Biochemist: The target is a DUF2147 domain-containing protein from Bacteroidota: MKKIALTLLMAAMCSFYVTAQSSITGIWNTEDDNTDIEIYQDNDVLMGKVHSSDNEKVKLGSLILKDLKESDEVYKGKIYATKRKEWYDVEITPKGDKLDLKIDAGLVSKSLTWNKVNK

The starting nanobody is: DVQLVESGGGLVQPGGSLRLSCAASGRTISDDDMGWFRQAPGKAREFVVAIVKLPGTDDAVSLEGRFTISRDNAKNTVYLQINSLRPEDTAVYYCASRVPRPLLDVLDPSSYDYWGQGTLVTVSS

A model of the two together, with the target as the first chain:
Amino acid sequence: MKKIALTLLMAAMCSFYVTAQSSITGIWNTEDDNTDIEIYQDNDVLMGKVHSSDNEKVKLGSLILKDLKESDEVYKGKIYATKRKEWYDVEITPKGDKLDLKIDAGLVSKSLTWNKVNK
Amino acid sequence: DVQLVESGGGLVQPGGSLRLSCAASGRTISDDDMGWFRQAPGKAREFVVAIVKLPGTDDAVSLEGRFTISRDNAKNTVYLQINSLRPEDTAVYYCASRVPRPLLDVLDPSSYDYWGQGTLVTVSS
Repeated sequence: MKKIALTLLMAAMCSFYVTAQSSITGIWNTEDDNTDIEIYQDNDVLMGKVHSSDNEKVKLGSLILKDLKESDEVYKGKIYATKRKEWYDVEITPKGDKLDLKIDAGLVSKSLTWNKVNK
Repeated sequence: DVQLVESGGGLVQPGGSLRLSCAASGRTISDDDMGWFRQAPGKAREFVVAIVKLPGTDDAVSLEGRFTISRDNAKNTVYLQINSLRPEDTAVYYCASRVPRPLLDVLDPSSYDYWGQGTLVTVSS
């Protein structure tokens, strides 16, 4: 009885958690070294970590996006520039199977597009 | 030893164009911040343009559109394209490199680790 009830409760909790995902959660390809980033929910913010990469020096699970919060269907937070060892402001706009990213590095701002990985 | 060697300087007429090269050796510059600076007679060395690496492709930091920078990683070389040359562009042009660090001081010559010996550009009057 207790073992069966605990198993059903854990399965129910996992189901509810999965159905609460935002529009930008999932796996996204950056094209930089064929690196895929997983965007996931962490409490009331979204985070992003390295899911896979063709670059052997890239550490899987490394945090690349942090503290993303939605306002009017745009997500604002921070992106990590690994080569610079520095976090920059980022704005992410979902466009169907693409994400448009705008990075604010002060003297320069940069626009990128990431593509959804459907697996 | 790290060495930066500029080339392509010379005498040009106003309104002309010139392409300077900066070949690097002793270090791979593909991830470096690369800058072009210039020094006219009797003046301080001043920032012209830089190329920096952000997520994705390279990005230029430029104060005006006559100056364009590019990087060829296969040749370990950066280029400066100068268009619509004016007599006030007469200067010694220096290539510089630095390891990536916060972008706030990319305009500051003292933030750069390696320097070339310079190439003279003279724009006739």

Structural biologist: All structures here are models, and every effect on binding is predicted from them rather than measured.

Biochemist: Numbering the nanobody sequentially, the first trial is G56H/V106T. What happens?

Structural biologist: Gly56 in CDR2 grazes the target's Asp32, Lys110 and Leu112, and Val106 in CDR3 grazes its Leu107. The pair is predicted to impair binding. No reliable pose emerges; perhaps histidine crowds a spot that suits glycine.

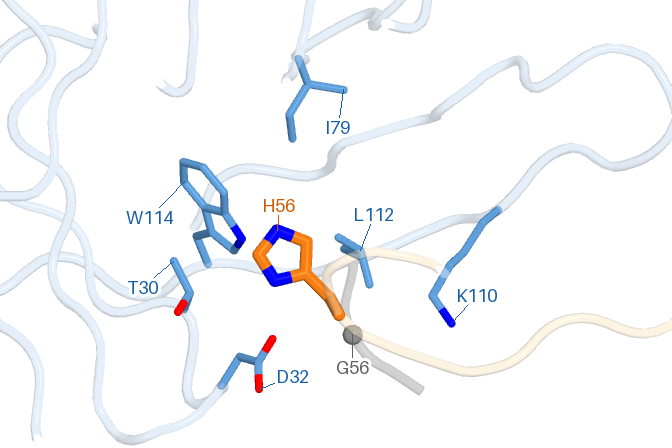
G56H overlaid on the earlier pose near target Asp32, Lys110 and Leu112, with the old side chain gray, the new orange and target residues blue. Each close-up shows one of several predicted models, with close polar atoms joined by dashes; the description keeps to bonds found in a majority of the models.

Biochemist: What about P55F/P102G, on the starting design?

Structural biologist: Pro55 in CDR2 rests on the target's Ala81 and Ile103, and Pro102 in CDR3 on its Glu86. Computed binding goes up sharply, making this the running best. Phe55 reaches target Ile79, Tyr80, Ala81, Tyr88, Ile103, Lys110 and Leu112, while Gly102 makes only glancing contact. The ring probably fills a largely hydrophobic patch on the target's strands, though neither swap is tried alone.

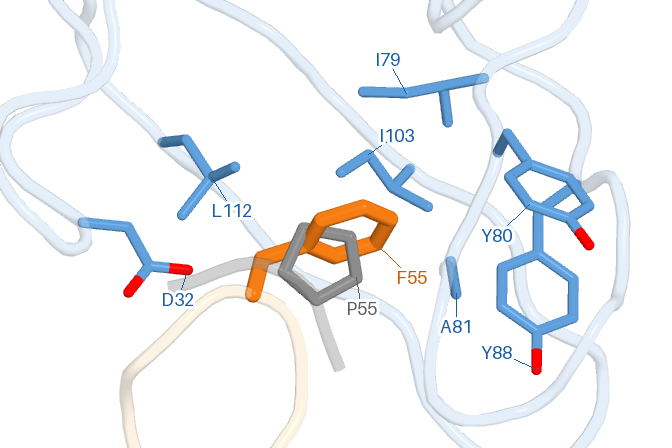
P55F among target Ile79, Tyr80, Ala81, Tyr88, Ile103 and Leu112.

Biochemist: With both carried forward, what does D33G/L103F do?

Structural biologist: Asp33 in CDR1 forms a salt bridge with the target's helical Arg84. Leu103 in CDR3 lies against that arginine and makes a backbone hydrogen bond to target Glu86. The predicted loss is large. Phe103 touches target Arg84, Tyr88, Ala105 and Val108, but the bridge and that bond vanish, as do two CDR2 backbone bonds to target Lys110. Extra packing apparently cannot replace them.

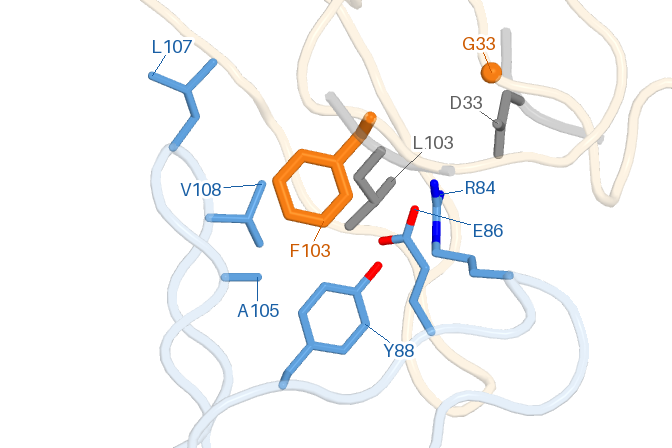
L103F and D33G with target Arg84, Glu86, Tyr88 and Val108.

Biochemist: And D33S/F55L?

Structural biologist: Asp33 pairs with target Arg84, and Phe55 covers the hydrophobic patch. The modelled interface deteriorates badly. Ser33 still hydrogen-bonds to the arginine but has no charge, and the smaller Leu55 no longer reaches target Tyr80, Tyr88 or Lys110. Either shortfall could be responsible.

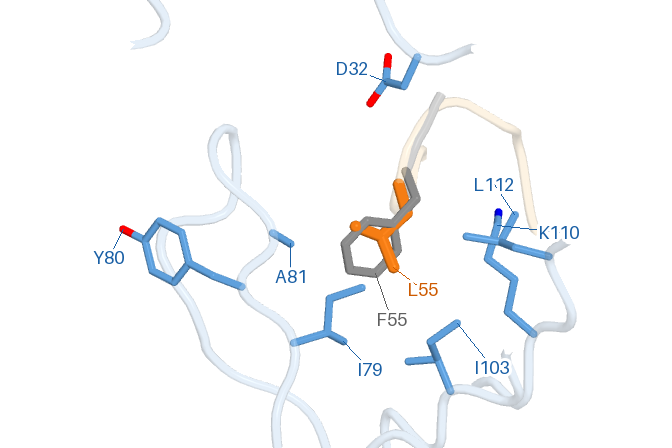
F55L beside target Ile79, Ala81, Ile103 and Leu112.

Biochemist: How does D33W/V52Q fare?

Structural biologist: Alongside Asp33's bridge, Val52 in CDR2 brushes target Arg84 and Val108. This is predicted to be strongly deleterious, and the nanobody cannot be placed with confidence. Tryptophan cannot form a salt bridge, which may matter, as may a longer, polar side chain at 52.

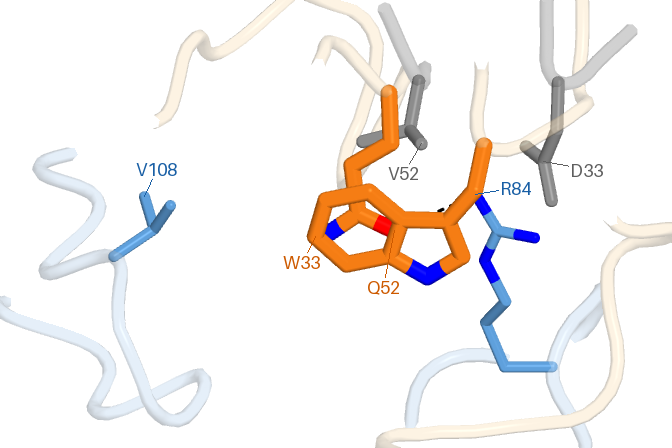
V52Q and D33W with target Arg84 and Val108.

Biochemist: What comes of D31N/D33M?

Structural biologist: These CDR1 aspartates form salt bridges with target Lys83 and Arg84, respectively. Computed binding falls steeply. Asn31 only skims the lysine, Met33 finds no lasting partner, and the binder's Lys53 loses its backbone bond to Arg84. That positively charged stretch of helix seems to need acidic partners.

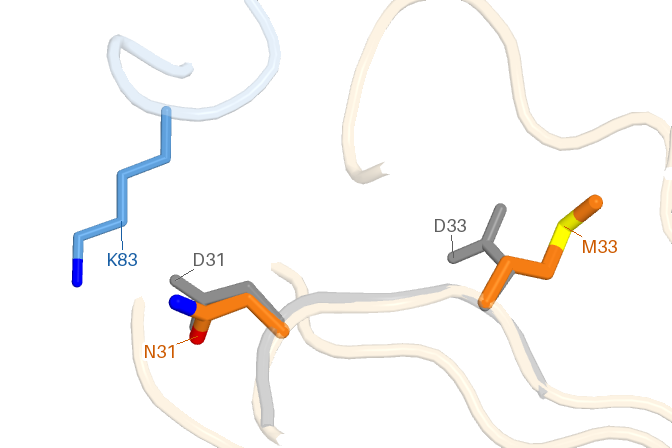
D33M and D31N with target Lys83, the old binder overlaid on the new pose.

Biochemist: The next trial is L54S/L103H.

Structural biologist: Leu54 in CDR2 leans on target Lys110 and bonds to it through the backbone; Leu103 contacts target Arg84 and Glu86. The swaps are predicted to impair binding severely. The pose is uncertain, but more polar residues may be poor partners for the long hydrocarbon stems of lysine and arginine.

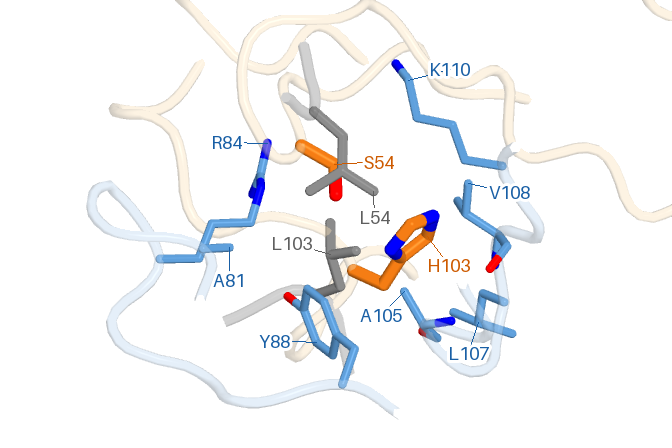
L103H and L54S overlaid on the earlier pose near target Arg84, Tyr88 and Lys110.

Biochemist: What about K53N/L104F?

Structural biologist: Lys53 in CDR2 has its backbone bond to target Arg84, while Leu104 in CDR3 has no steady contact. The pair is predicted to be about neutral and is not kept. Asn53 retains the bond, which presumably does not need lysine's side chain, and Phe104 only grazes target Glu86.

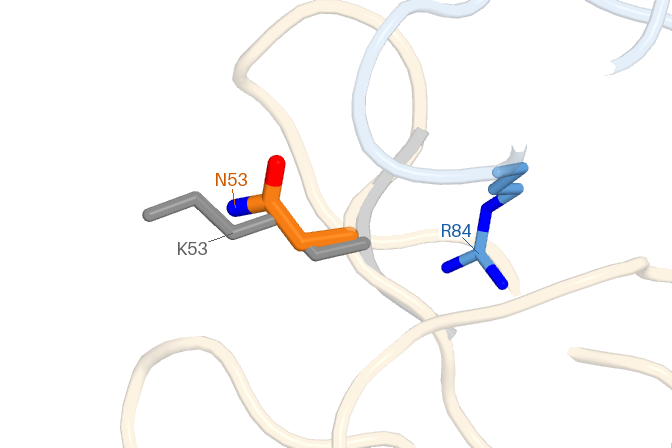
K53N beside target Arg84.

Biochemist: And F55M/L107Y?

Structural biologist: Phe55 sits on the hydrophobic patch, and the binder's Leu107, in CDR3, meets the target's own Leu107. There is a large predicted loss, with no dependable pose. Flexible methionine may fill the patch less well than a flat ring, or tyrosine may disturb the leucine pairing.

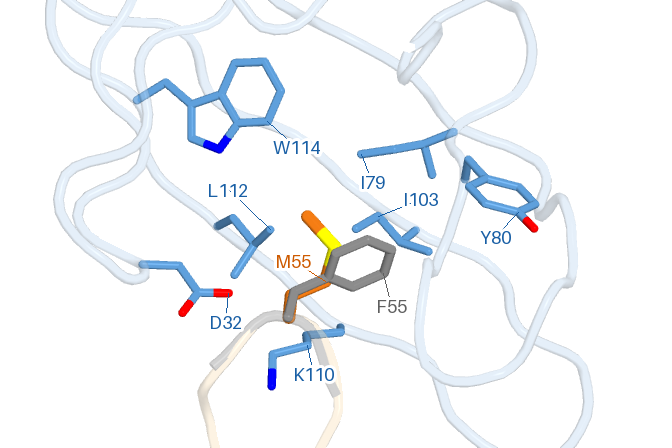
F55M overlaid on the earlier pose near target Ile79, Tyr80, Ile103 and Leu112.

Biochemist: What does L54I/L103V do?

Structural biologist: Leu54 packs against target Lys110, and Leu103 against Arg84. The modelled interface deteriorates greatly. Both replacements keep that packing, and Ile54 adds Arg84, but Val103 lacks the backbone bond to target Glu86. Branching next to the backbone might fit less well, although the contacts hardly explain so large a drop.

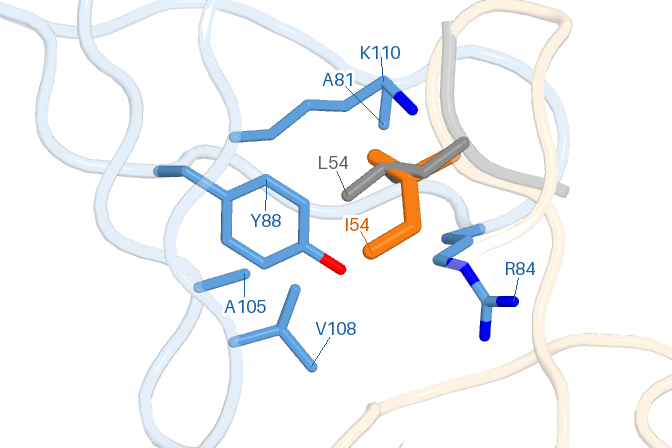
L54I among target Arg84, Tyr88, Val108 and Lys110.

Biochemist: How about L54N/R101K?

Structural biologist: Leu54 holds target Lys110, and Arg101 in CDR3 makes a backbone bond to target Arg84. Computed binding goes far down, leaving no trustworthy pose. Lysine preserves the charge at 101, so I suspect the loss of leucine's shape and nonpolar surface, but the swaps cannot be separated.

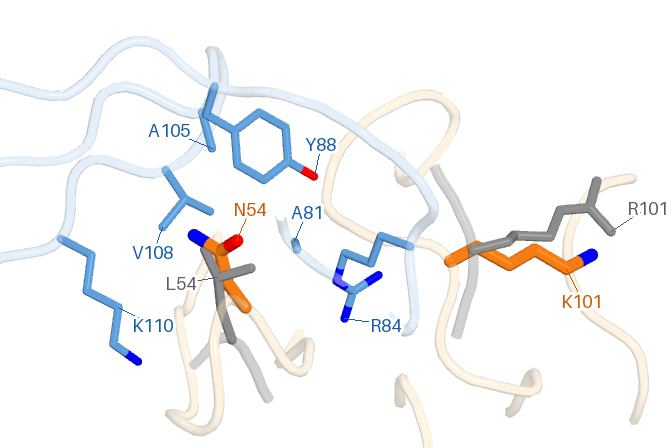
L54N and R101K overlaid on the earlier pose near target Arg84 and Lys110.

Biochemist: What happens with D33S/D58E?

Structural biologist: Asp33 bridges to target Arg84, and Asp58 in CDR2 just reaches target Lys110. This is predicted to be highly deleterious, and the docking is uncertain. Every variant lacking Asp33 fares poorly, which points to its charge, though each carries another swap too.

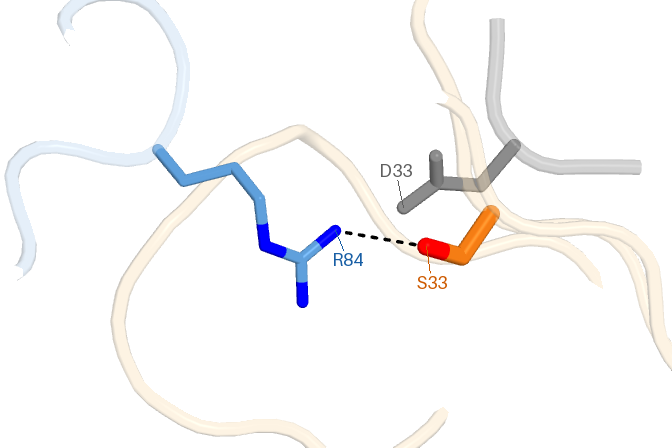
D33S beside target Arg84.

Biochemist: And V99L/D105S?

Structural biologist: Both residues are in CDR3, and neither touches the target consistently. The pair is predicted to improve binding and becomes the running best. The new residues make no steady contact either, but elsewhere Gly56 gains a backbone bond to target Asp32, Leu103 packs on target Ala105, and Leu104 on target Leu107. The effect is probably indirect, perhaps through how CDR3 settles.

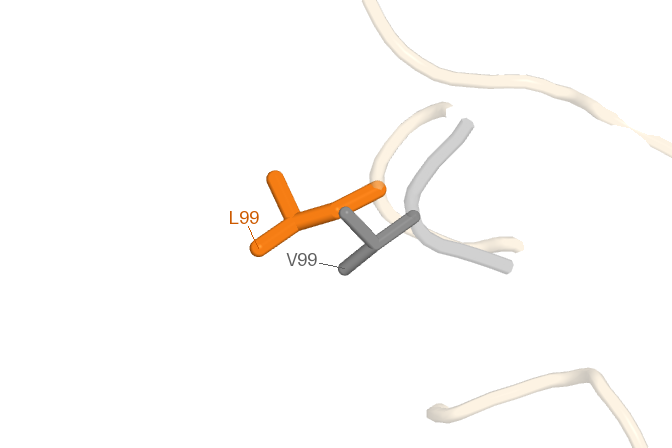
V99L, with no target residue close enough to be drawn.

Biochemist: Building on that design, what does G56D/L104D give?

Structural biologist: Gly56 now bonds to target Asp32, and Leu104 rests on target Leu107. The result is a predicted loss. Asp56 gains a salt bridge with target Lys83 but sits near the target's Asp32 and Asp33, and Asp104 loses contact. Backbone bonds from Lys53 and Leu54 also disappear. Repulsion and lost contacts plausibly outweigh the new bridge.

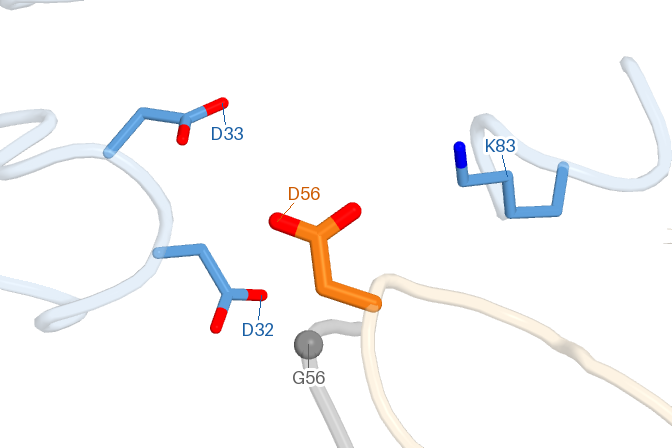
G56D near the target's Asp32, Asp33 and Lys83.

Biochemist: What about F55S/G56R?

Structural biologist: These neighbours contact the hydrophobic patch and target Asp32, respectively. Computed binding drops heavily, and no convincing pose remains. Serine would leave much of the patch uncovered, and arginine, despite a charge that complements Asp32, may not fit where glycine does.

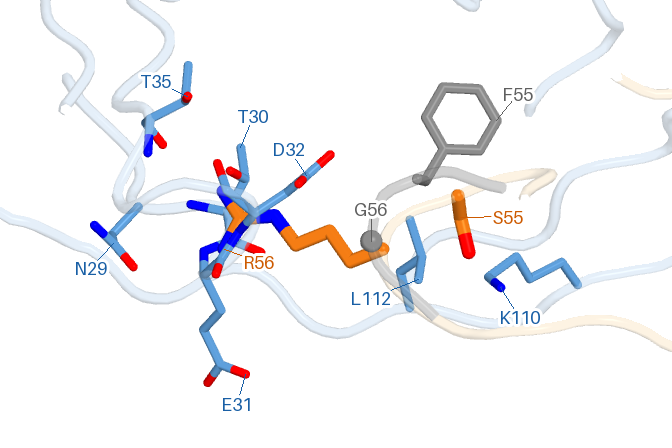
F55S and G56R overlaid on the earlier pose near target Asp32, Lys110 and Leu112.

Biochemist: How does F55Q/L103M fare?

Structural biologist: Phe55 covers the patch, while Leu103 now packs on target Arg84, Ala105 and Leu107 and bonds to Glu86. The swaps are predicted to impair binding greatly. Without a reliable pose I can only infer that glutamine's amide suits the nonpolar surface poorly; methionine may contribute too.

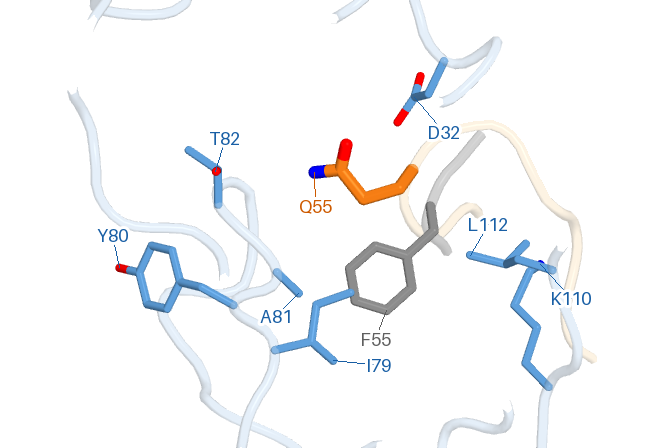
F55Q overlaid on the earlier pose near target Ile79, Tyr80, Ala81 and Leu112.

Biochemist: And V52S/D58S?

Structural biologist: Val52 lightly touches target Arg84, and Asp58 target Lys110. The predicted loss is large, with the binder's placement unresolved. Such faint contacts don't explain it; these residues might support the shape of CDR2.

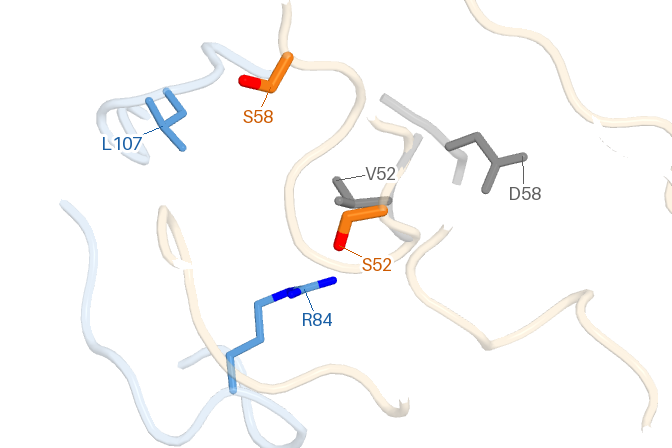
D58S and V52S overlaid on the earlier pose near target Arg84 and Leu107.

Biochemist: What does P100F/L103I do?

Structural biologist: Pro100 in CDR3 skims target Lys83 and Arg84, and Leu103 lies against target Arg84, Ala105 and Leu107. Computed binding goes down. Phe100 packs on both basic residues, and Ile103 keeps the Glu86 bond while trading target Leu107 for Tyr88. Gly56, however, loses its bond to target Asp32, so the added packing may come at the expense of fit elsewhere.

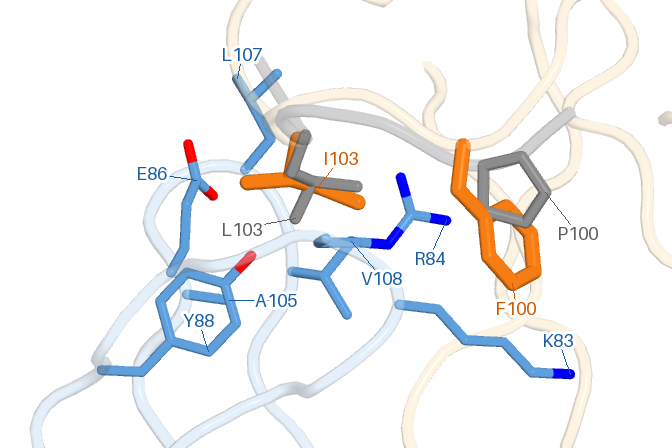
L103I and P100F with target Lys83, Arg84, Glu86 and Tyr88.

Biochemist: Which design is best overall?

Structural biologist: The one carrying P55F/V99L/P102G/D105S, with a confidently modelled interface and a large predicted gain over the start: DVQLVESGGGLVQPGGSLRLSCAASGRTISDDDMGWFRQAPGKAREFVVAIVKLFGTDDAVSLEGRFTISRDNAKNTVYLQINSLRPEDTAVYYCASRLPRGLLSVLDPSSYDYWGQGTLVTVSS

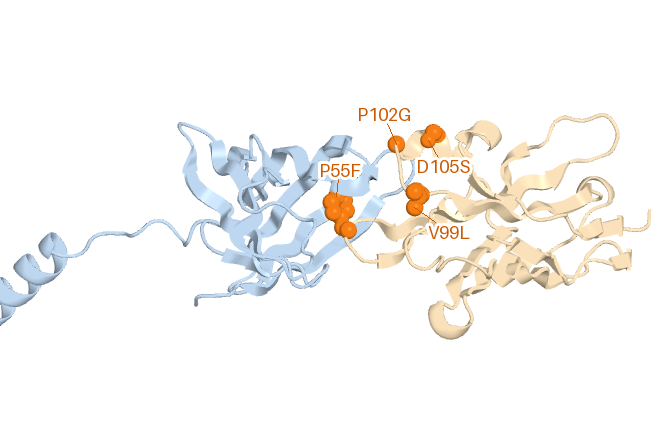
The final complex, with the target pale blue, the binder pale orange and side chains that differ from the start as orange spheres.

Biochemist: So what does this target want from a binder?

Structural biologist: Since the swaps come in pairs, single positions are judged by inference. The predictions favor an aromatic ring at binder position 55, over the patch around target Ile79, Tyr88, Ile103 and Leu112. They favor aspartates at 31 and 33, facing target Lys83 and Arg84, and leucines at 54 and 103, against target Lys110 and Arg84. The binder's Thr57 and Asp59, never varied, also hold Lys110, and its Val61, Leu103, Leu104 and Leu107 gather around the target's Leu107. Glycine seems to suit 56, where the backbone bonds to target Asp32.

The predictions argue against uncharged residues at 33, polar or smaller ones in place of Phe55, and bulk or negative charge at 56. Even similar replacements for Leu54 and Leu103 appear only in losing designs, as do changes to Val52 and Asp58. Position 53 looks tolerant, and CDR3 residues that make no contact may still help indirectly.